# A minibinder for a CID domain-containing protein

The target was a CID domain-containing protein from Bilateria.

Target sequence: MDVVKSFNDELSGIYEAKPPISRAKMSSLTKKAIKGIKFYKHIVQSVEKFVQKCRPEYKVPGLYVIDSVVRQSRHQFGAEKDVFMPRLCKNIITTFQHIYKCPEETSRRR

Starting binder: MSRLEKIYEVMKDLYERFRDRGDEQGMKFVILVLKYNLQKNGIKLKKDFDPDDFDEETIDELLEIFKELIEQ

Here is the predicted structure of the unmutated complex.
């Protein structure tokens, strides 16, 4: 569980800078998620909550974190042994259903 | 509406928004999700559908295959 706390702390740190998430931070988040594969359910839940709760400008960056973790897991363990994509797909509808429905984006025309 | 149908609608919406913004990373993610769900539902893809080497026809074809799965 300590690795989950470390991942969550770094995930929360995304708010400390403007998007896009730096390559160094993306790499660090991805490495921590893979290191914590024993607790993949908690790690996936953390990212799902981040995407659902974050400010609109962080929702697509949050999707990129998920993409990075899934891609690394599939590369490192193979698609058949990757646990992250199957777990993510359990809630993919609720996680991403409203990613672009921010009030600022829908109410402004340019 | 079935779970697969809802996944299709969410992924199609995401793809269109990523395409309109020129967001290749987002589009690659959509391809990966579509492929995963098709394969998990027993669809044997005749093409590779490489997320890292795609065009608009690639994604349109994947979406059509997914819709056919839903309509079975």
């Amino acid at each position: 569980m300590d690795v989950v706390k470390s991942f969550n702390d770094e995930l929360s740190g995304i708010y400390e800078a403007k998007p896009p998430i730096s390559r160094a931070k993306m790499s660090s988040l991805t490495k921590k998620a893979i290191k914590g594969i024993k607790f993949y359910k908690h790690i996936v839940q953390s990212v799902e909550k981040f995407v659902q709760k974050c400010r609109p400008e962080y929702k697509v960056p949050g999707l990129y974190v998920i993409d990075s973790v899934v891609r690394q897991s599939r590369h490192q363990f193979g698609a058949e042994k990757d646990v992250f994509m199957p777990r993510l797909c359990k809630n993919i509808i609720t996680t991403f259903q409203h990613i672009y429905k921010c009030p600022e984006e829908t109410s402004r025309r340019r | 509406m079935s779970r697969l149908e809802k996944i299709y609608e969410v992924m199609k919406d995401l793809y269109e928004r990523f395409r309109d913004r020129g967001d290749e990373q987002g589009m690659k993610f959509v391809i990966l999700v579509l492929k995963y769900n098709l394969q998990k539902n027993g669809i044997k893809l005749k093409k590779d559908f490489d997320p890292d080497d795609f065009d608009e026809e690639t994604i349109d074809e994947l979406l059509e295959i997914f819709k056919e799965l839903i309509e079975q």

All structures and binding outcomes described here were computed, not measured in experiments.

## The end of helix 1 and the face of helix 2

Round 1 made F18W+R21H in the starting binder, where Phe18 touched target Val60, Leu63 and Tyr100, and Arg21 also met Tyr100. The predicted effect was strongly negative. Trp18 hydrogen-bonded to target Tyr100 but lost Val60, and His21 made no steady contact. The larger ring may have fitted poorly, though either substitution could have been responsible.

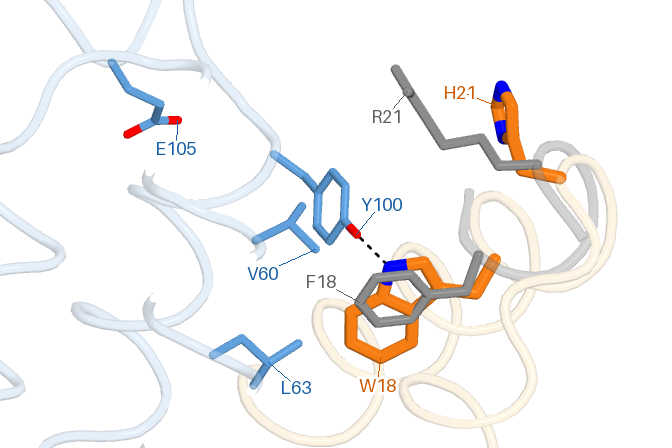
F18W+R21H near target Val60, Leu63 and Tyr100, with old side chains gray, new ones orange and target residues blue. Only one of the repeated predictions is pictured each time, with dashes for its possible hydrogen bonds; the text counts only contacts that most of the models share.

Round 2 tried D13A+R17K+F18L, again on the starting binder. Asp13 had no steady contact, Arg17 touched target Tyr100, and Phe18 met Val60, Leu63 and Tyr100. The variant was expected to be a stronger binder and became the running best. Ala13 reached target Tyr100, Lys17 added Ile99 and a salt bridge to Glu105, and Leu18 kept only Leu63. Smaller side chains perhaps let helix 1 settle closer.

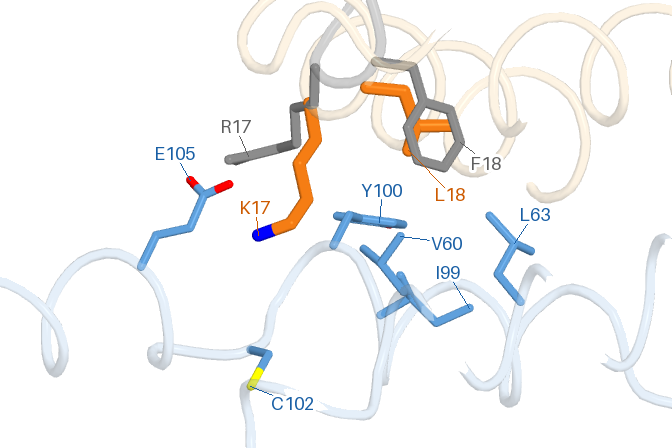
R17K+F18L beside target Leu63, Ile99, Tyr100 and Glu105.

Round 3 introduced K17V+L18F+F29Y. Lys17 had engaged target Ile99, Tyr100 and Glu105, Leu18 had touched Leu63, and Phe29 had nestled among Leu63, Ile66, Asp67, Val70, Leu88 and Phe96. The predicted effect was negative. Phe18 regained target Val60, but Val17 kept only Tyr100, and Tyr29 lost Val70 and Leu88. That largely hydrophobic pocket may have been a poor home for a hydroxyl.

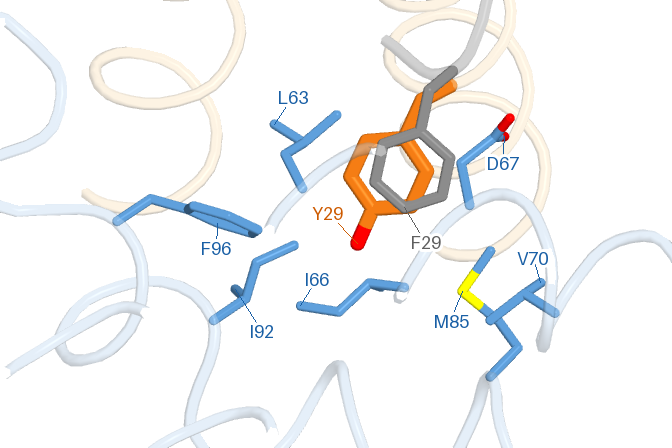
F29Y among target Leu63, Ile66, Asp67, Val70 and Phe96.

In round 4, R19K+L32A+D53N changed binder Leu32, which grazed target Arg71, Arg74 and Met85, and two residues without steady contacts. The result was expected to be a weaker binder. Ala32 only brushed target Met85, and binder Val33 lost target Phe96. Even a loosely placed leucine may have helped cover the interface.

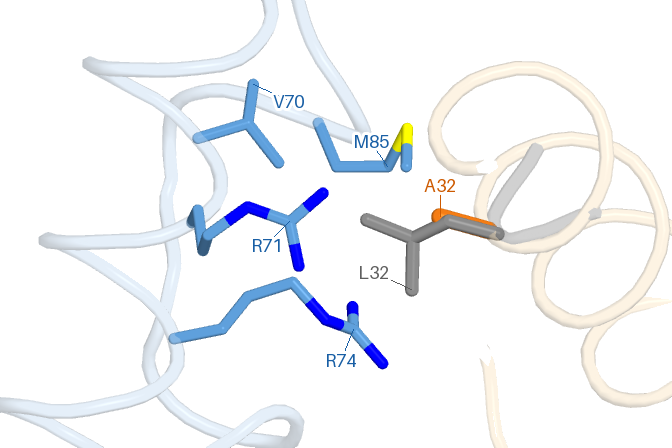
L32A facing target Arg71, Arg74 and Met85.

## Helix 1 along target Ile93 and Phe96

Round 5 made K6Q+D55S. Lys6 had rested against target Ile93, while Asp55 had no steady partner. The predicted effect was about neutral, and the round 2 design stayed the running best. Gln6 still touched target Ile93, suggesting that this contact needed no charge. New hydrogen bonds from binder Arg3 and Lys17 to the target backbone brought no evident benefit.

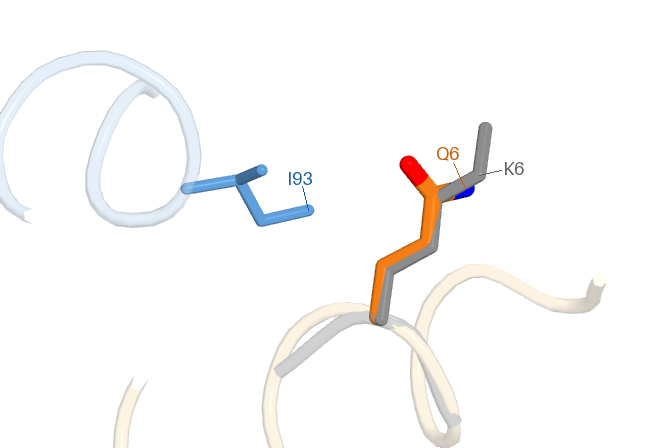
K6Q next to target Ile93.

Round 6 combined V10T+L14F+V33N. Val10 had touched target Ile93, Phe96, Gln97 and Tyr100; Leu14 had met Phe96, Ile99 and Tyr100; and Val33 had met Met85 and Phe96. This variant was expected to be a much weaker binder. Phe14 added target Leu63, but Thr10 kept only Phe96 and Asn33 only Met85. Burying polar groups is costly, and the larger ring may also have displaced its neighbors.

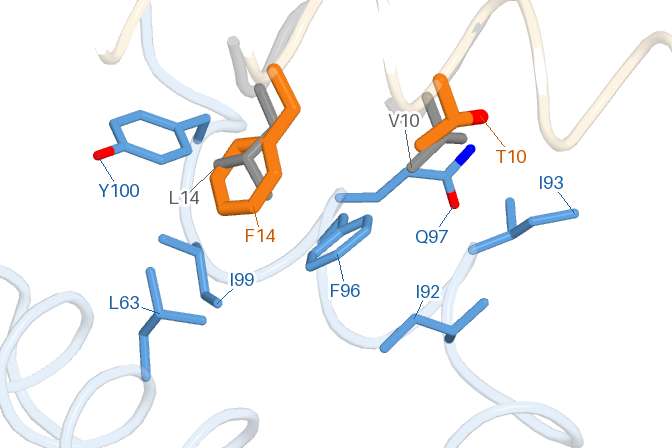
V10T+L14F against target Leu63, Ile93, Phe96 and Tyr100.

Round 7 tried V10N+D23I+L32Y. Val10 had lain along the target from Ile93 to Tyr100, Asp23 had hydrogen-bonded to target Tyr64, and Leu32 had grazed Arg71, Arg74 and Met85. The predicted effect was negative. Asn10 formed hydrogen bonds to target Gln97 and Tyr100, as Tyr32 did to Arg74. These possibly failed to repay the loss of position 10's contact with Phe96 and position 23's bond to Tyr64.

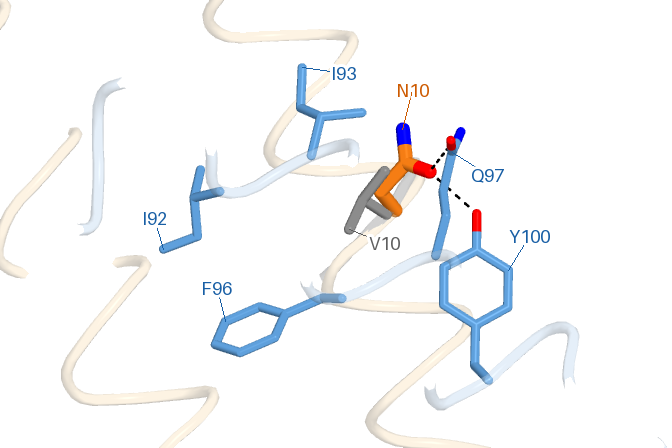
V10N beside target Ile93, Phe96, Gln97 and Tyr100.

Round 8 brought V10I+M11F+Q25M. Val10 had touched that same stretch, Met11 had met target Ile92 and Phe96, and Gln25 had met Tyr64. A large negative effect was predicted. Phe11 and Met25 kept those partners, but Ile10 lost target Ile93, binder Ile7 lost Ile92, and binder Leu14 lost Ile99. Crowding by Phe11 was plausible, though the contacts did not explain so large a drop.

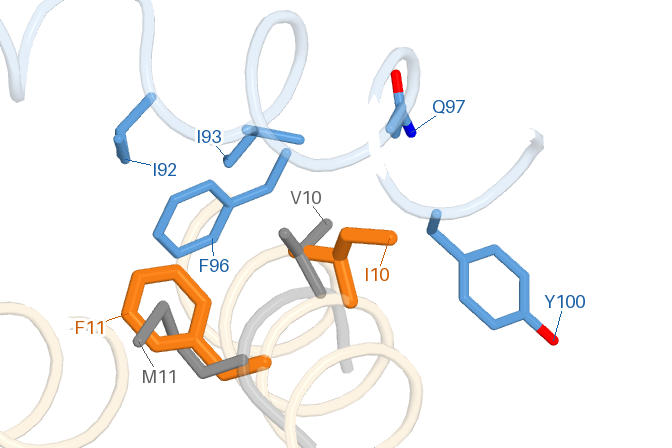
V10I+M11F near target Ile92, Ile93 and Phe96.

## Around target Leu63 and Tyr100

Round 9 made K6Q+L18F+D20E. Lys6 had touched target Ile93 and Leu18 target Leu63, while Asp20 had no steady contact. The design was expected to be a weaker binder. Phe18 added target Val60, but binder Val10, Met11 and Phe29 lost Gln97, Phe96 and Val70, respectively. Since K6Q had appeared harmless earlier, bulk at position 18 was the likelier cause.

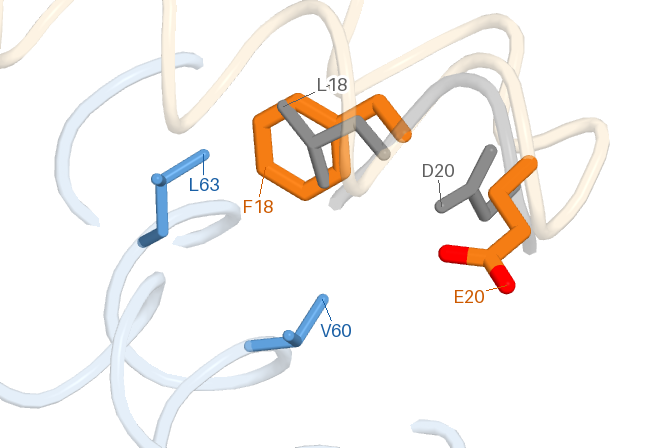
L18F+D20E with target Val60 and Leu63.

Round 10 introduced V10M+D23F+Y36V. Val10 had touched target Ile93, Phe96, Gln97 and Tyr100, Asp23 had bonded to Tyr64, and Tyr36 had covered Met85, Pro86 and Cys89. The predicted effect was sharply negative. Met10 kept its partners, Phe23 gained target Val60 but lost the hydrogen bond, and Val36 reached only Met85. The losses at binder positions 23 and 36 offered the simplest explanation.

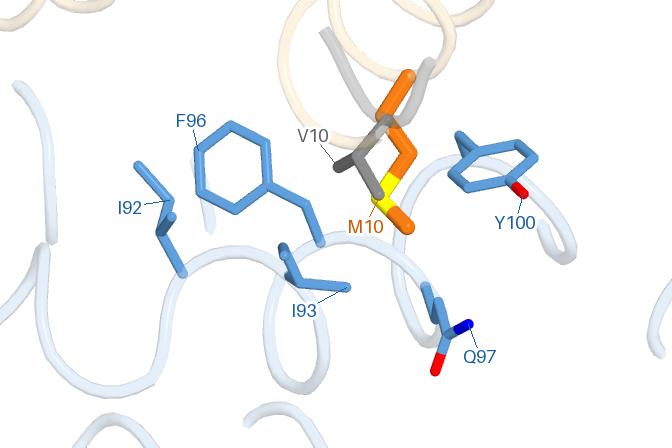
V10M among target Ile93, Phe96, Gln97 and Tyr100.

In round 11, K17V+D52W replaced binder Lys17 and Asp52, which formed salt bridges with target Glu105 and Arg71, respectively. The variant was expected to be a weaker binder. Val17 touched only target Tyr100, and Trp52 found no steady partner. Losing charge and reach probably mattered, although the substitutions' shares could not be separated.

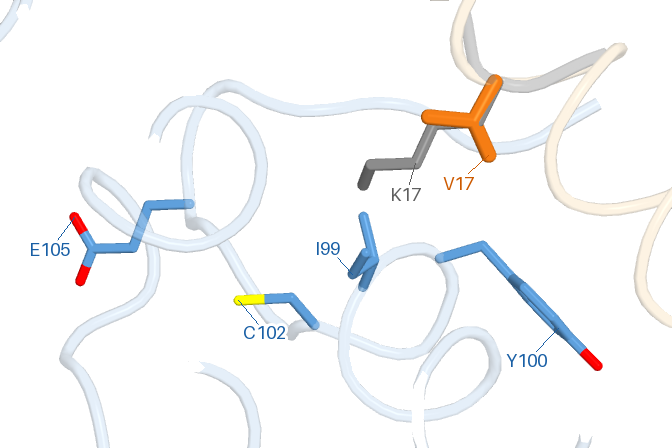
K17V near target Ile99, Tyr100 and Glu105.

Round 12 tried L14Y+L18I, where Leu14 had touched target Phe96, Ile99 and Tyr100, and Leu18 had met Leu63. The predicted effect was strongly negative. Tyr14 traded target Ile99 for Leu63, and Ile18 had no steady contact. As in round 6, a ring at binder position 14 reached Leu63 while position 18 lost it, suggesting that aromatics disturbed the helix's fit.

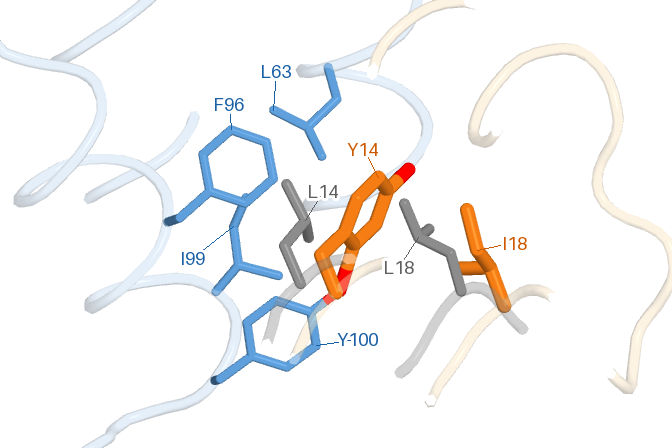
L14Y+L18I against target Leu63, Phe96, Ile99 and Tyr100.

Round 13 made V10I+F49Y. Val10 had touched target Ile93, Phe96, Gln97 and Tyr100, whereas the binder's loop residue Phe49 had no steady contact. Expected to be a stronger binder, this design became the running best. Ile10 kept all those partners except Ile93, binder Lys17 bonded to the backbone of target Tyr100, and Tyr49 stayed off the interface. Isoleucine may have filled the space better, which would point to M11F or Q25M in round 8, but an indirect contribution from F49Y remained possible.

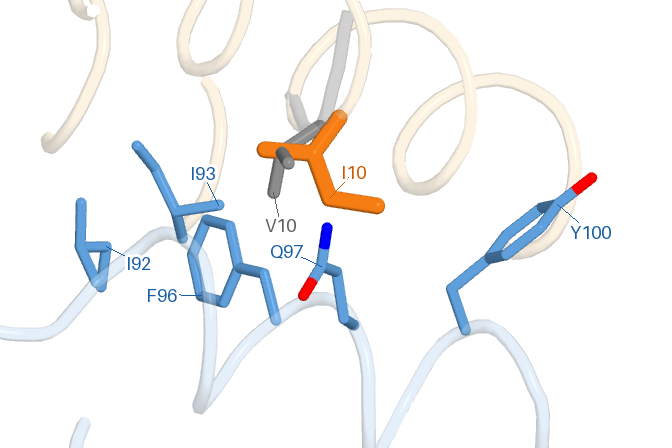
V10I beside target Ile93, Phe96, Gln97 and Tyr100.

## The edges near target Tyr64, Met85 and Ile93

Round 14 applied D23S+L32A to the new running best. Asp23 had leaned on and hydrogen-bonded to target Tyr64, and Leu32 now lay against Arg74 and Met85. A negative effect was predicted. Ser23 kept only the hydrogen bond, and Ala32 merely brushed target Met85. Binder Val33 lost target Phe96, as in round 4, again suggesting that Leu32 helped seat helix 2.

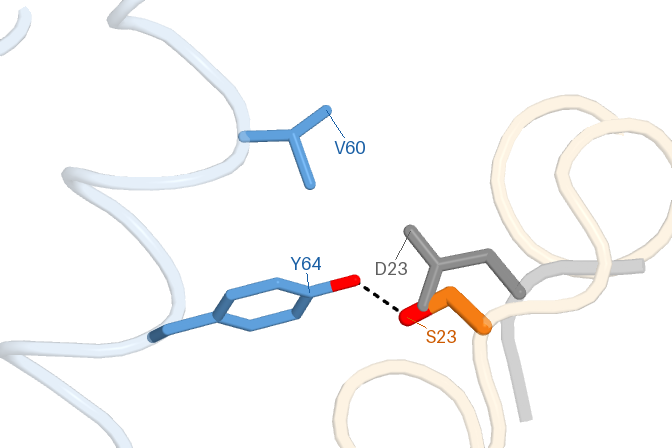
D23S with target Val60 and Tyr64.

Round 15 combined E16K+D20E+Q25R. Of the old residues, only Gln25 had steady contacts, touching target Tyr64 and hydrogen-bonding to Asp67. The result was expected to be a weaker binder. Arg25 gained a salt bridge to target Asp67 and a bond to the Tyr64 backbone, while binder Val33 lost target Phe96. These contacts did not readily explain the decline.

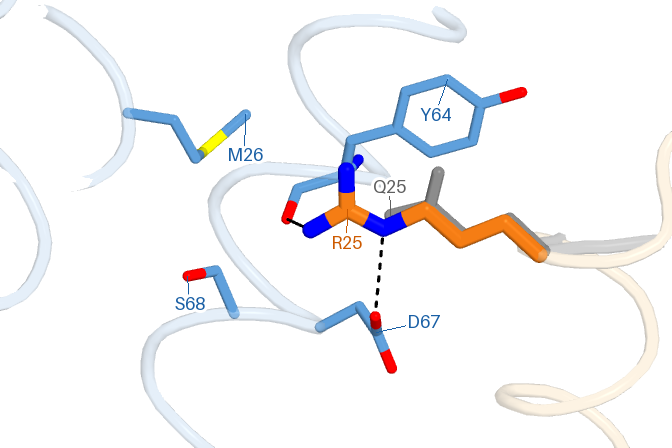
Q25R facing target Tyr64 and Asp67.

Round 16 made K6Q+I59M. Lys6 had touched target Ile93, and Ile59, in binder helix 3, had no steady contact. Predicted binding was essentially unchanged, and the running best stayed. Gln6 preserved the contact, again suggesting that either long side chain would serve.

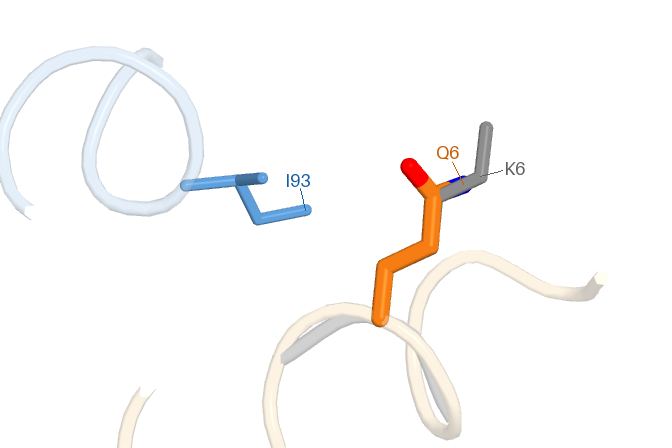
K6Q alongside target Ile93.

Round 17 tried V33K+Y36M. Val33 had touched target Met85 and Phe96, and Tyr36 had covered Met85, Pro86 and Cys89. The predicted effect was strongly negative. The variant could not be placed reliably on the target, so its contacts were unknown. A charge on a hydrophobic surface and the loss of a broad ring were both plausible causes.

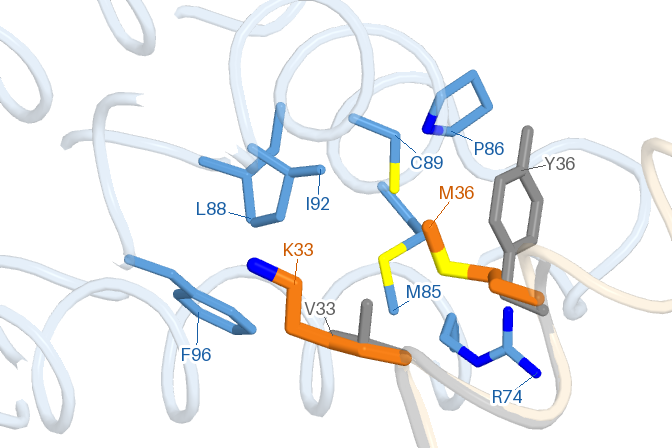
V33K+Y36M laid onto the earlier design's pose, near target Met85, Pro86, Cys89 and Phe96.

## The whole interface

The overall best was the round 13 design, carrying V10I+D13A+R17K+F18L+F49Y. It was expected to be a much stronger binder than the start, and its interface was modelled with confidence.

Final binder: MSRLEKIYEIMKALYEKLRDRGDEQGMKFVILVLKYNLQKNGIKLKKDYDPDDFDEETIDELLEIFKELIEQ

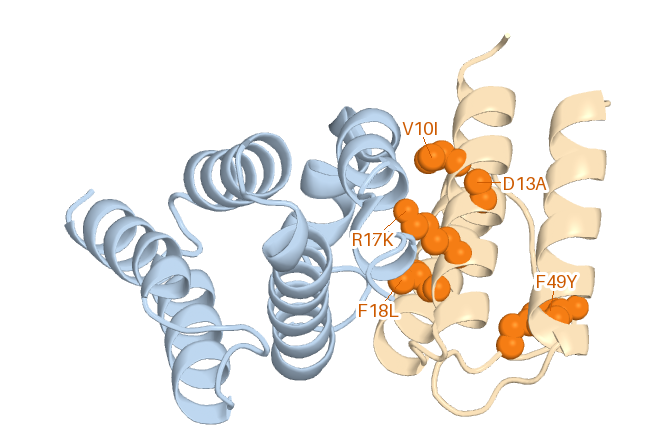
The final complex, with the target pale blue, the binder pale orange and side chains that differ from the start as orange spheres.

The predictions favored moderately sized aliphatic side chains on binder helix 1, with Ile10, Met11, Ala13 and Leu14 covering the surface around target Phe96 and Tyr100. Leucine was favored at binder position 18, although it had no steady contact in the final model. Position 17 seemed to suit a long, flexible lysine, which ultimately bonded to the backbone of target Tyr100 and Cys102 rather than pairing with Glu105.

On binder helix 2, the favored designs kept Phe29 in its hydrophobic pocket and Leu32, Val33 and Tyr36 around target Met85. Polar binder residues held the edges, with Asp23, Gln25 and Asp52 meeting target Tyr64, Asp67 and Arg71, respectively. Binder position 6 accepted lysine or glutamine.

The predictions disfavored aromatics at binder positions 11, 14 and 18, polar groups at 10, 29 and 33, and shorter side chains at 17, 32 and 36. Because substitutions always came in groups, each preference remained an inference. Added hydrogen bonds or salt bridges did not reliably help when hydrophobic contacts were lost alongside them.